Redesigning a nanobody against a bacterial CoA-binding protein

The target is a CoA-binding protein from a Gammaproteobacteria bacterium, and the sequence here may be one domain of it. The binder is a nanobody, a single antibody domain that mostly reaches its target through three loops: CDR1, CDR2 and CDR3. Both chains are numbered sequentially from their first residue.

Target sequence: MALSVAIIGASHKAQRYAYKAQVMLMDYKHTVFPVSGNGREILGVEGYNSIKQITHPVDTVTFYLNAGLHENIKQDVLSIKPRRIIFNPGTESTKLEQFYQQHGIETLEACTLVMLRTDQFE
Starting design: DVQLVESGGGLVQPGGSLRLSCAASGDTSGIFFTGWYRQAPGKQRELVATITRRGLTYYADSVKGRFTISRDNAKNTVYLQMNSLRPEDTAVYYCNAFVIDRRGTPGDYWGQGTLVTVSS

In silico complex, binder last:
């Protein structure tokens, strides 16, 4: 089943795990919304410089952004009301997870690439 | 583990063509995408082209329309057809495979590189 996925901390740099995640999500036929500081197009997909700019429903938000920077945008993330948020390795925060869980949003500490590899993403 | 062996580099005149090959061996079942990178003297390594497991292709803007990445699954080999070569394409070309192994561990594997020189 195809999901709509916002990638926070998206990158055009092929060595970054956010880039690799975008390649795999697209290869698995998911719709992606890459969000980065400059909002640039990545892998031929329109980019956004704020999650609030996404006018389509978002099922999953996957984070490749450290917890300190994430704290600055947590209200924006909450406002788009995703079903779930994935904290990739190195982005974990108990405080942020509790914040989202208190608003009924599922949180996962997981590697998006591994979830796709093991058919656990959908 | 995955082993990657590049071939096909050499000296070519501007406007010429070369075809690079990247033969993969070992546990290739975990490869999710394969790409070509290049590194010119004094520059950072840059992505040239990628082909995914399902056959989607992505190209750097500097090579679009001139380079084509393709794959022969029977030979576990990925190719880079380079046409209309320019002096600025001169670099060592590296094959890369992105792998997630059976334990779920992600990793990049690299070949040793093959030199492409575009010069009169």
């Amino acid at each position: 089943m195809a999901l709509s996925v916002a990638i926070i901390g998206a990158s055009h740099k092929a060595q970054r795990y956010a880039y690799k995640a975008q390649v795999m999500l697209m290869d698995y036929k998911h719709t992606v919304f890459p969000v980065s500081g400059n909002g640039r197009e990545i892998l031929g997909v329109e980019g956004y410089n704020s999650i609030k700019q996404i006018t389509h429903p978002v099922d999953t938000v996957t984070f490749y952004l450290n917890a300190g920077l994430h704290e600055n945008i947590k209200q924006d993330v909450l406002s788009i009301k995703p079903r779930r948020i994935i904290f990739n390795p190195g982005t974990e925060s108990t405080k942020l997870e509790q914040f989202y869980q208190q608003h009924g949003i599922e949180t996962l500490e997981a590697c998006t690439l591994v979830m796709l590899r093991t058919d656990q993403f959908e | 583990d995955v082993q990657l062996v590049e071939s096909g580099g050499g000296l070519v005149q501007p406007g010429g063509s070369l075809r690079l090959s990247c033969a993969a061996s070992g546990d290739t079942s975990g490869i999710f995408f394969t790409g070509w990178y290049r590194q010119a003297p004094g520059k950072q390594r840059e992505l040239v082209a990628t082909i995914t497991r399902r056959g989607l292709t992505y190209y750097a803007d500097s090579v679009k329309g001139r380079f084509t990445i393709s794959r022969d699954n029977a030979k576990n080999t990925v190719y880079l057809q380079m046409n209309s070569l320019r002096p600025e394409d001169t670099a060592v070309y590296y094959c890369n495979a992105f792998v997630i192994d059976r334990r779920g561990t992600p990793g990049d594997y690299w070949g040793q590189g093959t030199l492409v020189t575009v010069s009169s």

The site is mostly helical. One stretch runs from the target's Tyr17 to Tyr28 and includes Lys20, Val23, Met24, Met26 and Asp27; another offers Leu113, Val114, Arg117 and Thr118. Loop residues Ala14 and Leu43 lie at the edge. It is a greasy surface dotted with charges.

Every structure and every ranking below is a model's computed opinion, not a laboratory measurement, and whether any of these designs really binds is unknown.

Round 1. Three substitutions go into the starting design: phenylalanine 32 to glutamate and phenylalanine 33 to serine in CDR1, and phenylalanine 98 to tyrosine in CDR3. Together they rank far worse, and the starting design remains the running best. Glu32 gains a salt bridge with the target's Arg117, but Ser33 loses Phe33's contacts with Lys20, Val23 and Met24, and Tyr98 keeps only Lys20 of Phe98's three partners. The binder also shifts. Probably one new charge pair cannot repay so much lost greasy contact.

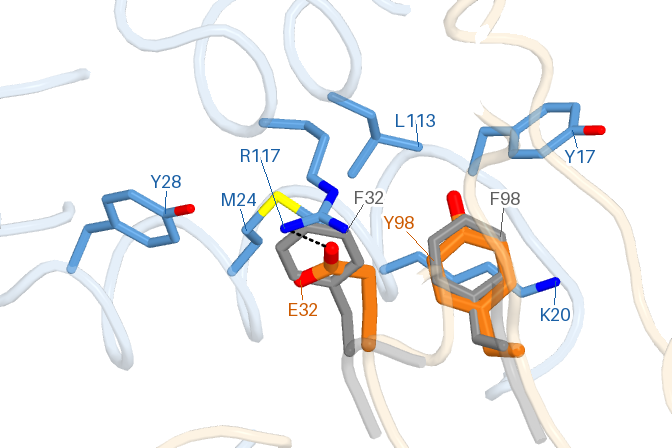
Phenylalanine 98 to tyrosine and phenylalanine 32 to glutamate, near the target's Lys20, Met24, Leu113 and Arg117 (old side chain gray, new one orange, target residues blue). Here and below, any dashes link polar atoms that lie close in one sampled model; the text counts only contacts that most of the models share.

Round 2. The next set is threonine 52 to histidine and arginine 54 to isoleucine in CDR2, with phenylalanine 98 to glutamine in CDR3. It is computed to be strongly unfavorable, and nothing is carried forward. In the running best, Thr52 and Arg54 both hydrogen-bond to the target's Asp27, while Phe98 lies against Tyr17, Lys20 and Leu113. The model settles on no reliable arrangement for the variant, so its contacts cannot be compared. One likely factor is that isoleucine gives up the positive charge facing Asp27.

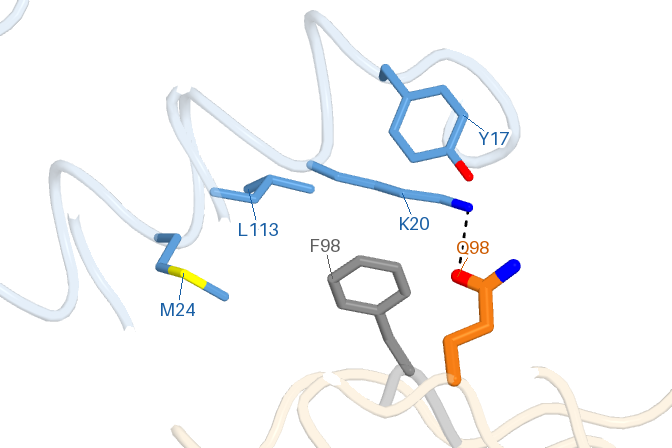
Phenylalanine 98 to glutamine, near the target's Tyr17, Lys20, Met24 and Leu113.

Round 3. Two neighbors in CDR1 change: phenylalanine 32 to tyrosine and phenylalanine 33 to glutamate. The pair is inferior by the score, by a large margin, and is dropped. Phe32 had been resting against the target's Met24 and Arg117, and Phe33 against Lys20, Val23 and Met24. Again the model offers no dependable placement. A charged glutamate probably sits poorly beside Val23 and Met24.

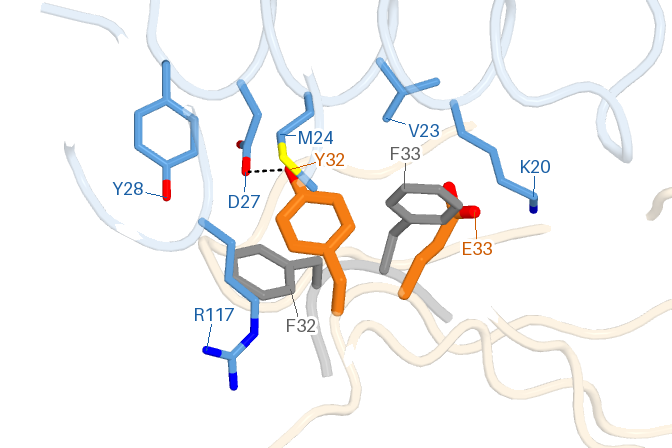
Phenylalanine 32 to tyrosine and phenylalanine 33 to glutamate, near the target's Lys20, Val23, Met24 and Arg117.

Round 4. All three substitutions fall in CDR3: isoleucine 100 to valine, proline 106 to serine and aspartate 108 to glutamate. The set is predicted to be very harmful, so the starting design stands. Yet much survives: Glu108 keeps the salt bridge with the target's Lys20, Ser106 hydrogen-bonds to Tyr17, and Val100 keeps its backbone hydrogen bond to Arg117. Val100 does lose Met24 while gaining Val114, perhaps because its side chain is shorter. That seems a small change for so large a drop, which the contacts do not fully explain.

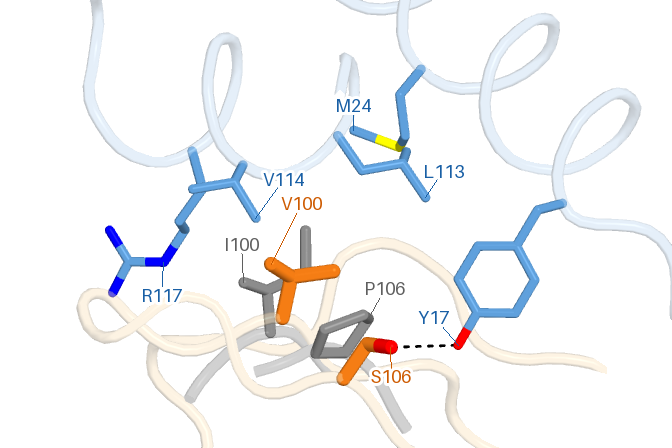
Isoleucine 100 to valine and proline 106 to serine, near the target's Tyr17, Met24, Leu113, Val114 and Arg117.

Round 5. Two CDR1 positions change: serine 29 to aspartate and glycine 30 to serine. The pair ranks better, and both are carried forward. Neither original residue has a steady contact with the target, and afterwards only Ser30 comes near, grazing Arg117. Elsewhere, the backbone of the binder's Arg53 now hydrogen-bonds to Asp27, and Leu56 reaches Met26. How the substitutions bring this about is not clear from the contacts.

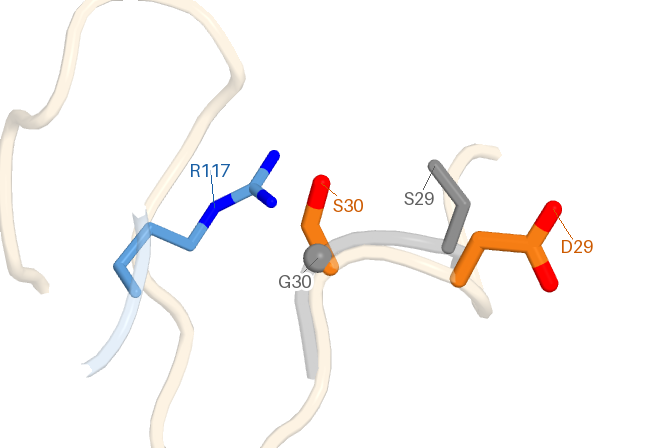
Glycine 30 to serine and serine 29 to aspartate, near the target's Arg117.

Round 6. Arginine 53 to phenylalanine and arginine 54 to lysine, in CDR2, join aspartate 101 to histidine in CDR3. This set ranks worse, and the running best is unchanged. Phe53 gains contact with the target's Met24, but the binder shifts, and Lys54 keeps only simple contact with Asp27 where Arg54 had hydrogen bonds. Thr52 loses its hydrogen bond to Asp27 too. Lysine shares arginine's charge but has fewer groups for hydrogen bonding, which may contribute.

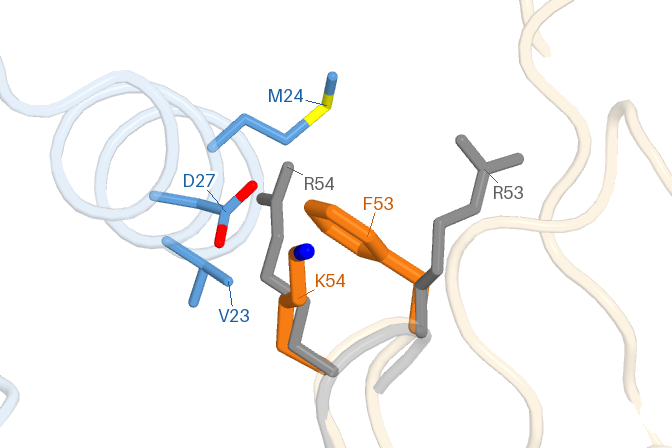
Arginine 54 to lysine and arginine 53 to phenylalanine, near the target's Val23, Met24 and Asp27, with the old binder laid onto the new pose.

Round 7. Arginine 54 to tyrosine in CDR2 is tried with phenylalanine 98 to leucine and glycine 104 to serine in CDR3. The model puts the trio far behind the running best, which stays. Tyr54 touches the target's Val23 and Asp27 but makes none of Arg54's hydrogen bonds, Leu98 loses Leu113, and the binder shifts. A likely reason is that neutral tyrosine cannot answer Asp27's negative charge as arginine can.

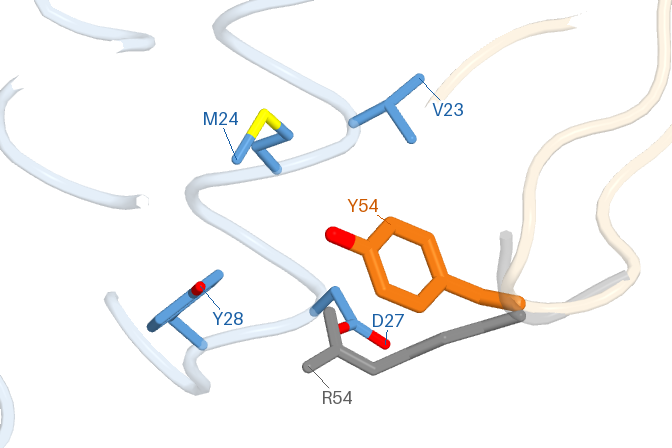
Arginine 54 to tyrosine, near the target's Val23, Met24, Asp27 and Tyr28, with the old binder laid onto the new pose.

Round 8. CDR3 takes phenylalanine 98 to glycine, glycine 104 to proline and proline 106 to valine. The combination is computed to be unfavorable and is not kept. Gly98 has no steady contact, whereas Phe98 had covered the target's Lys20 and Leu113. Val106 reaches both of those as well as Tyr17, and Pro104 meets Val114. These gains apparently do not make up for the missing aromatic ring.

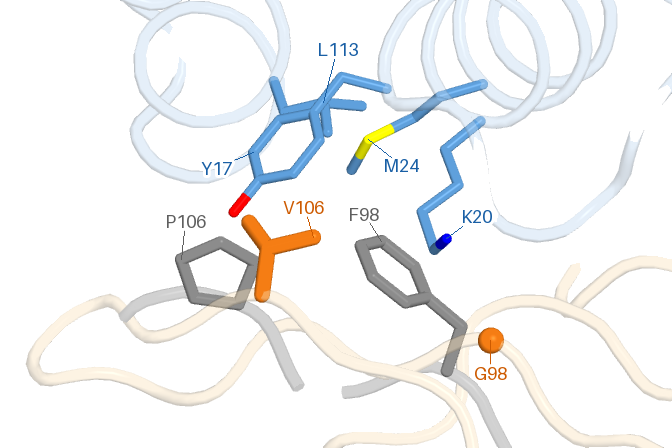
Proline 106 to valine and phenylalanine 98 to glycine, near the target's Tyr17, Lys20, Met24 and Leu113.

Round 9. Tyrosine 58 to phenylalanine in CDR2 is paired with proline 106 to leucine in CDR3. The pair is superior by the score, and both join the running best. Phe58 keeps Tyr58's contacts with the target's Met26 and Leu43, while Leu106 keeps Tyr17 and adds Leu113. Losing a hydroxyl and gaining a greasier side chain plausibly suit these nonpolar neighbors, though the two effects cannot be separated.

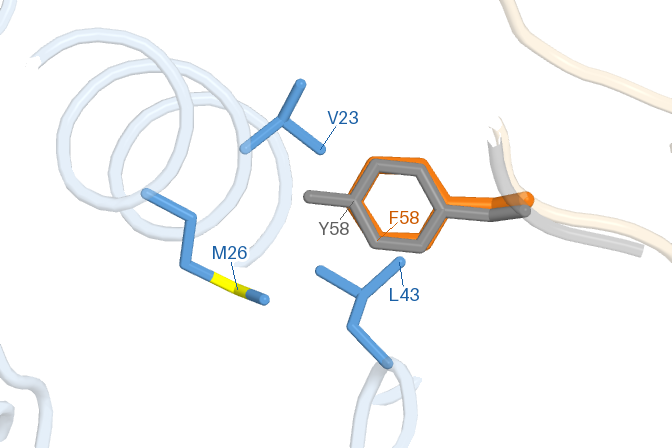
Tyrosine 58 to phenylalanine, near the target's Val23, Met26 and Leu43.

Round 10. Arginine 53 to glycine in CDR2 comes with aspartate 108 to glutamate in CDR3. The two are predicted to be very harmful together, and neither is retained. Glu108 still forms the salt bridge with the target's Lys20. Gly53 loses the backbone hydrogen bond to Asp27, and Phe33 drops away from Met24. Glycine's lack of a side chain may leave this loop too loose.

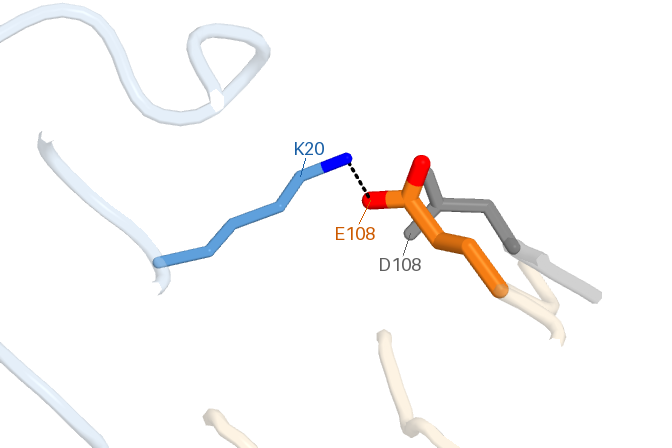
Aspartate 108 to glutamate, near the target's Lys20.

Round 11. Glycine 55 to aspartate in CDR2 is combined with phenylalanine 98 to tyrosine and aspartate 101 to glutamate in CDR3. The set ranks worse, leaving the running best in place. Tyr98 retains contact with the target's Lys20 and Leu113, and Glu101 still only grazes Arg117. However, Arg53's backbone loses its hydrogen bond to Asp27, and Phe33 loses Met24. Placing another acid near Asp27 may be part of the problem.

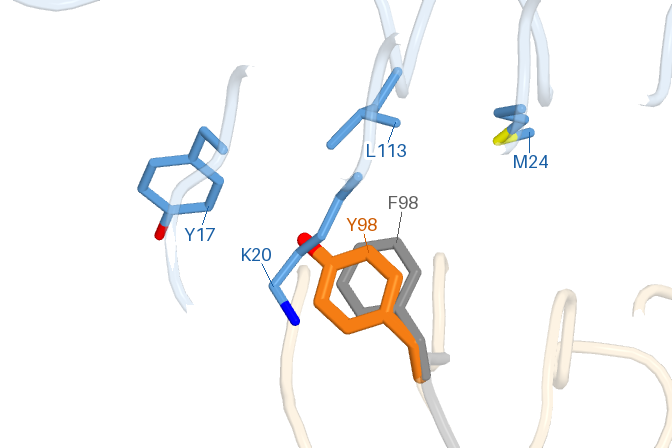
Phenylalanine 98 to tyrosine, near the target's Tyr17, Lys20, Met24 and Leu113.

Round 12. Phenylalanine 33 to glutamate in CDR1 accompanies leucine 56 to glutamine and phenylalanine 58 to tryptophan in CDR2. This trio is inferior by the score, and heavily so; it goes no further. Glu33 does form a salt bridge with the target's Lys20, and Trp58 hydrogen-bonds to the backbone of His12. But the binder shifts, Thr52 loses Asp27, and Met26 loses its contacts with positions 56 and 58. Tryptophan's bulk may not fit where phenylalanine did.

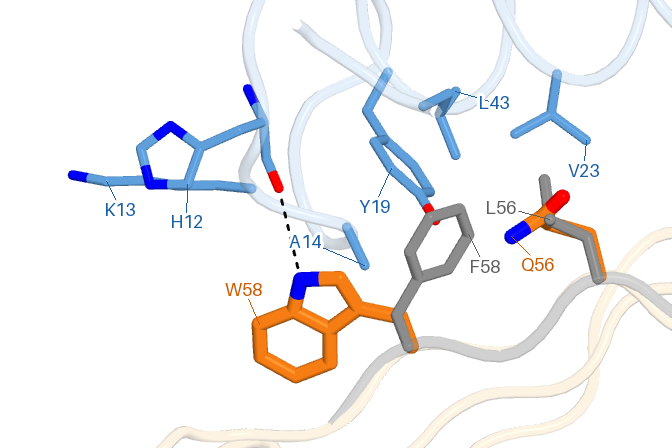
Phenylalanine 58 to tryptophan and leucine 56 to glutamine, near the target's His12, Ala14, Tyr19, Val23 and Leu43, with the old binder laid onto the new pose.

Round 13. One substitution falls in each loop: phenylalanine 32 to glutamine, arginine 53 to lysine and glycine 104 to leucine. The trio is computed to be favorable, and all three are carried forward. Gln32 keeps the target's Met24 but gives up Arg117, and Lys53 loses the backbone hydrogen bond to Asp27. In exchange, Arg54 gains a salt bridge with Asp27 and a hydrogen bond to Tyr28, and Leu104 covers Val114 and Thr118. Leucine's added greasy surface probably helps there.

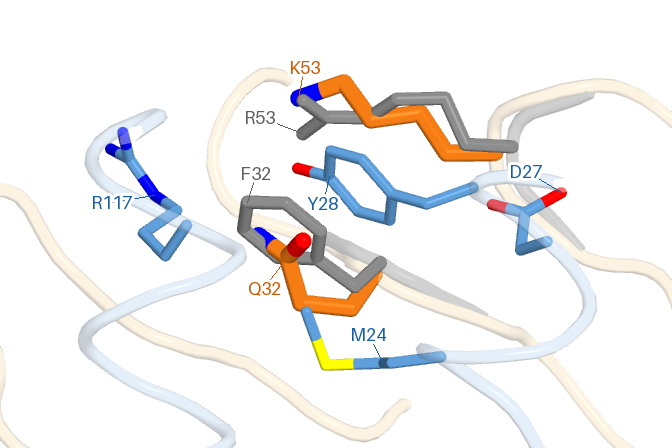
Phenylalanine 32 to glutamine and arginine 53 to lysine, near the target's Met24, Asp27, Tyr28 and Arg117.

Round 14. Two CDR3 neighbors change: aspartate 101 to serine and arginine 102 to lysine. The pair is predicted to be harmless, ranking about level, so the running best is kept as it was. Before and after, both positions only graze the target's Arg117. With so little contact at stake, a small effect makes sense.

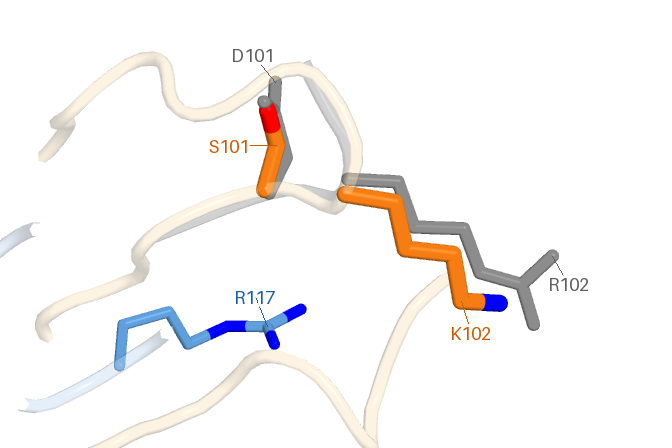
Aspartate 101 to serine and arginine 102 to lysine, near the target's Arg117.

Round 15. Glycine 55 to glutamine in CDR2 is tested with isoleucine 100 to phenylalanine in CDR3. The pair ranks far worse and is set aside. Phe100 keeps the target's Leu113 and Arg117 and gains Val114, but loses Met24; Phe33 loses Met24 as well. The larger ring probably fits less well than isoleucine, though Gln55 may share the blame.

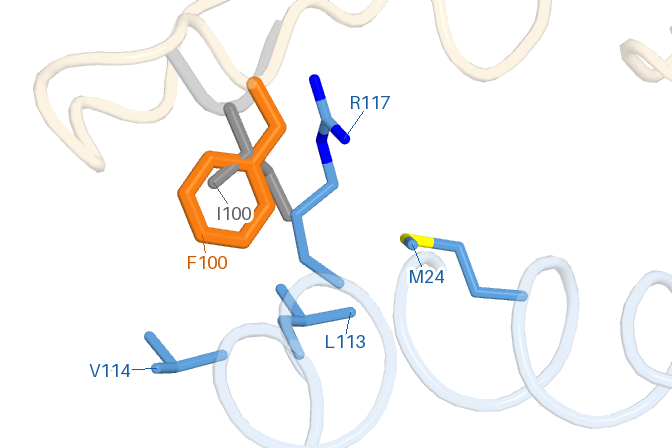
Isoleucine 100 to phenylalanine, near the target's Met24, Leu113, Val114 and Arg117.

Round 16. Phenylalanine 33 to isoleucine in CDR1 joins arginine 54 to phenylalanine in CDR2. Together they are computed to be highly unfavorable, and the running best survives intact. Phe33 had covered the target's Lys20, Val23 and Met24, while Arg54 had paired with Asp27 and Tyr28. The model finds no trustworthy pose for the variant. Removing arginine's charge opposite Asp27 is a likely contributor.

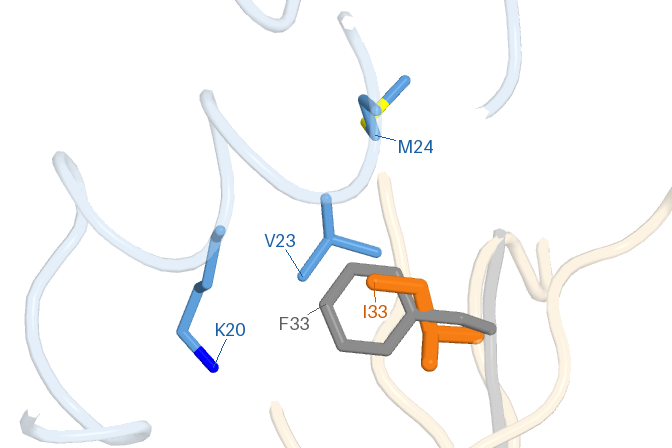
Phenylalanine 33 to isoleucine, near the target's Lys20, Val23 and Met24, with the variant laid onto the earlier design's pose.

The overall best is therefore the design from round 13, which ranks far better than the start. It carries seven substitutions, from rounds 5, 9 and 13.

Final design: DVQLVESGGGLVQPGGSLRLSCAASGDTDSIQFTGWYRQAPGKQRELVATITKRGLTFYADSVKGRFTISRDNAKNTVYLQMNSLRPEDTAVYYCNAFVIDRRLTLGDYWGQGTLVTVSS

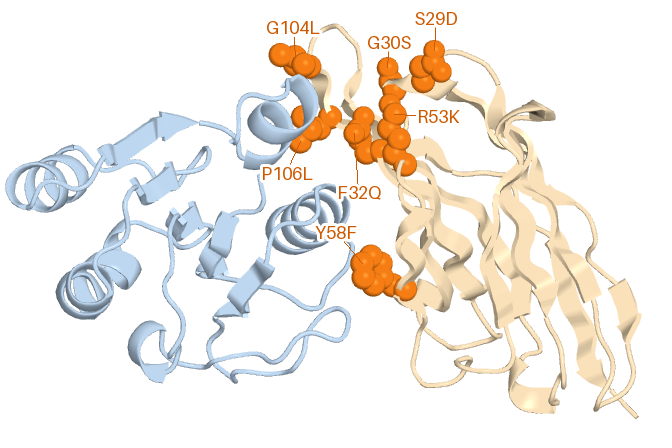
The whole final complex, with the target pale blue, the binder pale orange and the side chains that differ from the start shown as orange spheres.

What this target wants from a binder, as far as the predictions show, is greasy side chains around a few well-placed charges. They favor phenylalanine at 33 and 98, against Lys20 and its nonpolar neighbors; every replacement tried there sits in a losing set. They favor arginine at 54, facing Asp27 and Tyr28: isoleucine, lysine, tyrosine and phenylalanine all appear in sets that lose. Isoleucine at 100 looks well sized, since both valine and phenylalanine lose Met24.

At the rim, phenylalanine at 58 and leucine at 104 and 106 arrive in winning sets. Position 32 accepts glutamine, though glutamate and tyrosine come in losing company. Position 53 tolerates lysine, even without its backbone hydrogen bond. An acid at 108 holds Lys20; glutamate keeps that bond but appears only in losing sets, so aspartate is the safer choice.

The predictions advise against acids at 33, side chains added at 55, and trading broad greasy contact for a single new polar bond. Because every round changes several residues at once, these remain leanings about each position, not proof.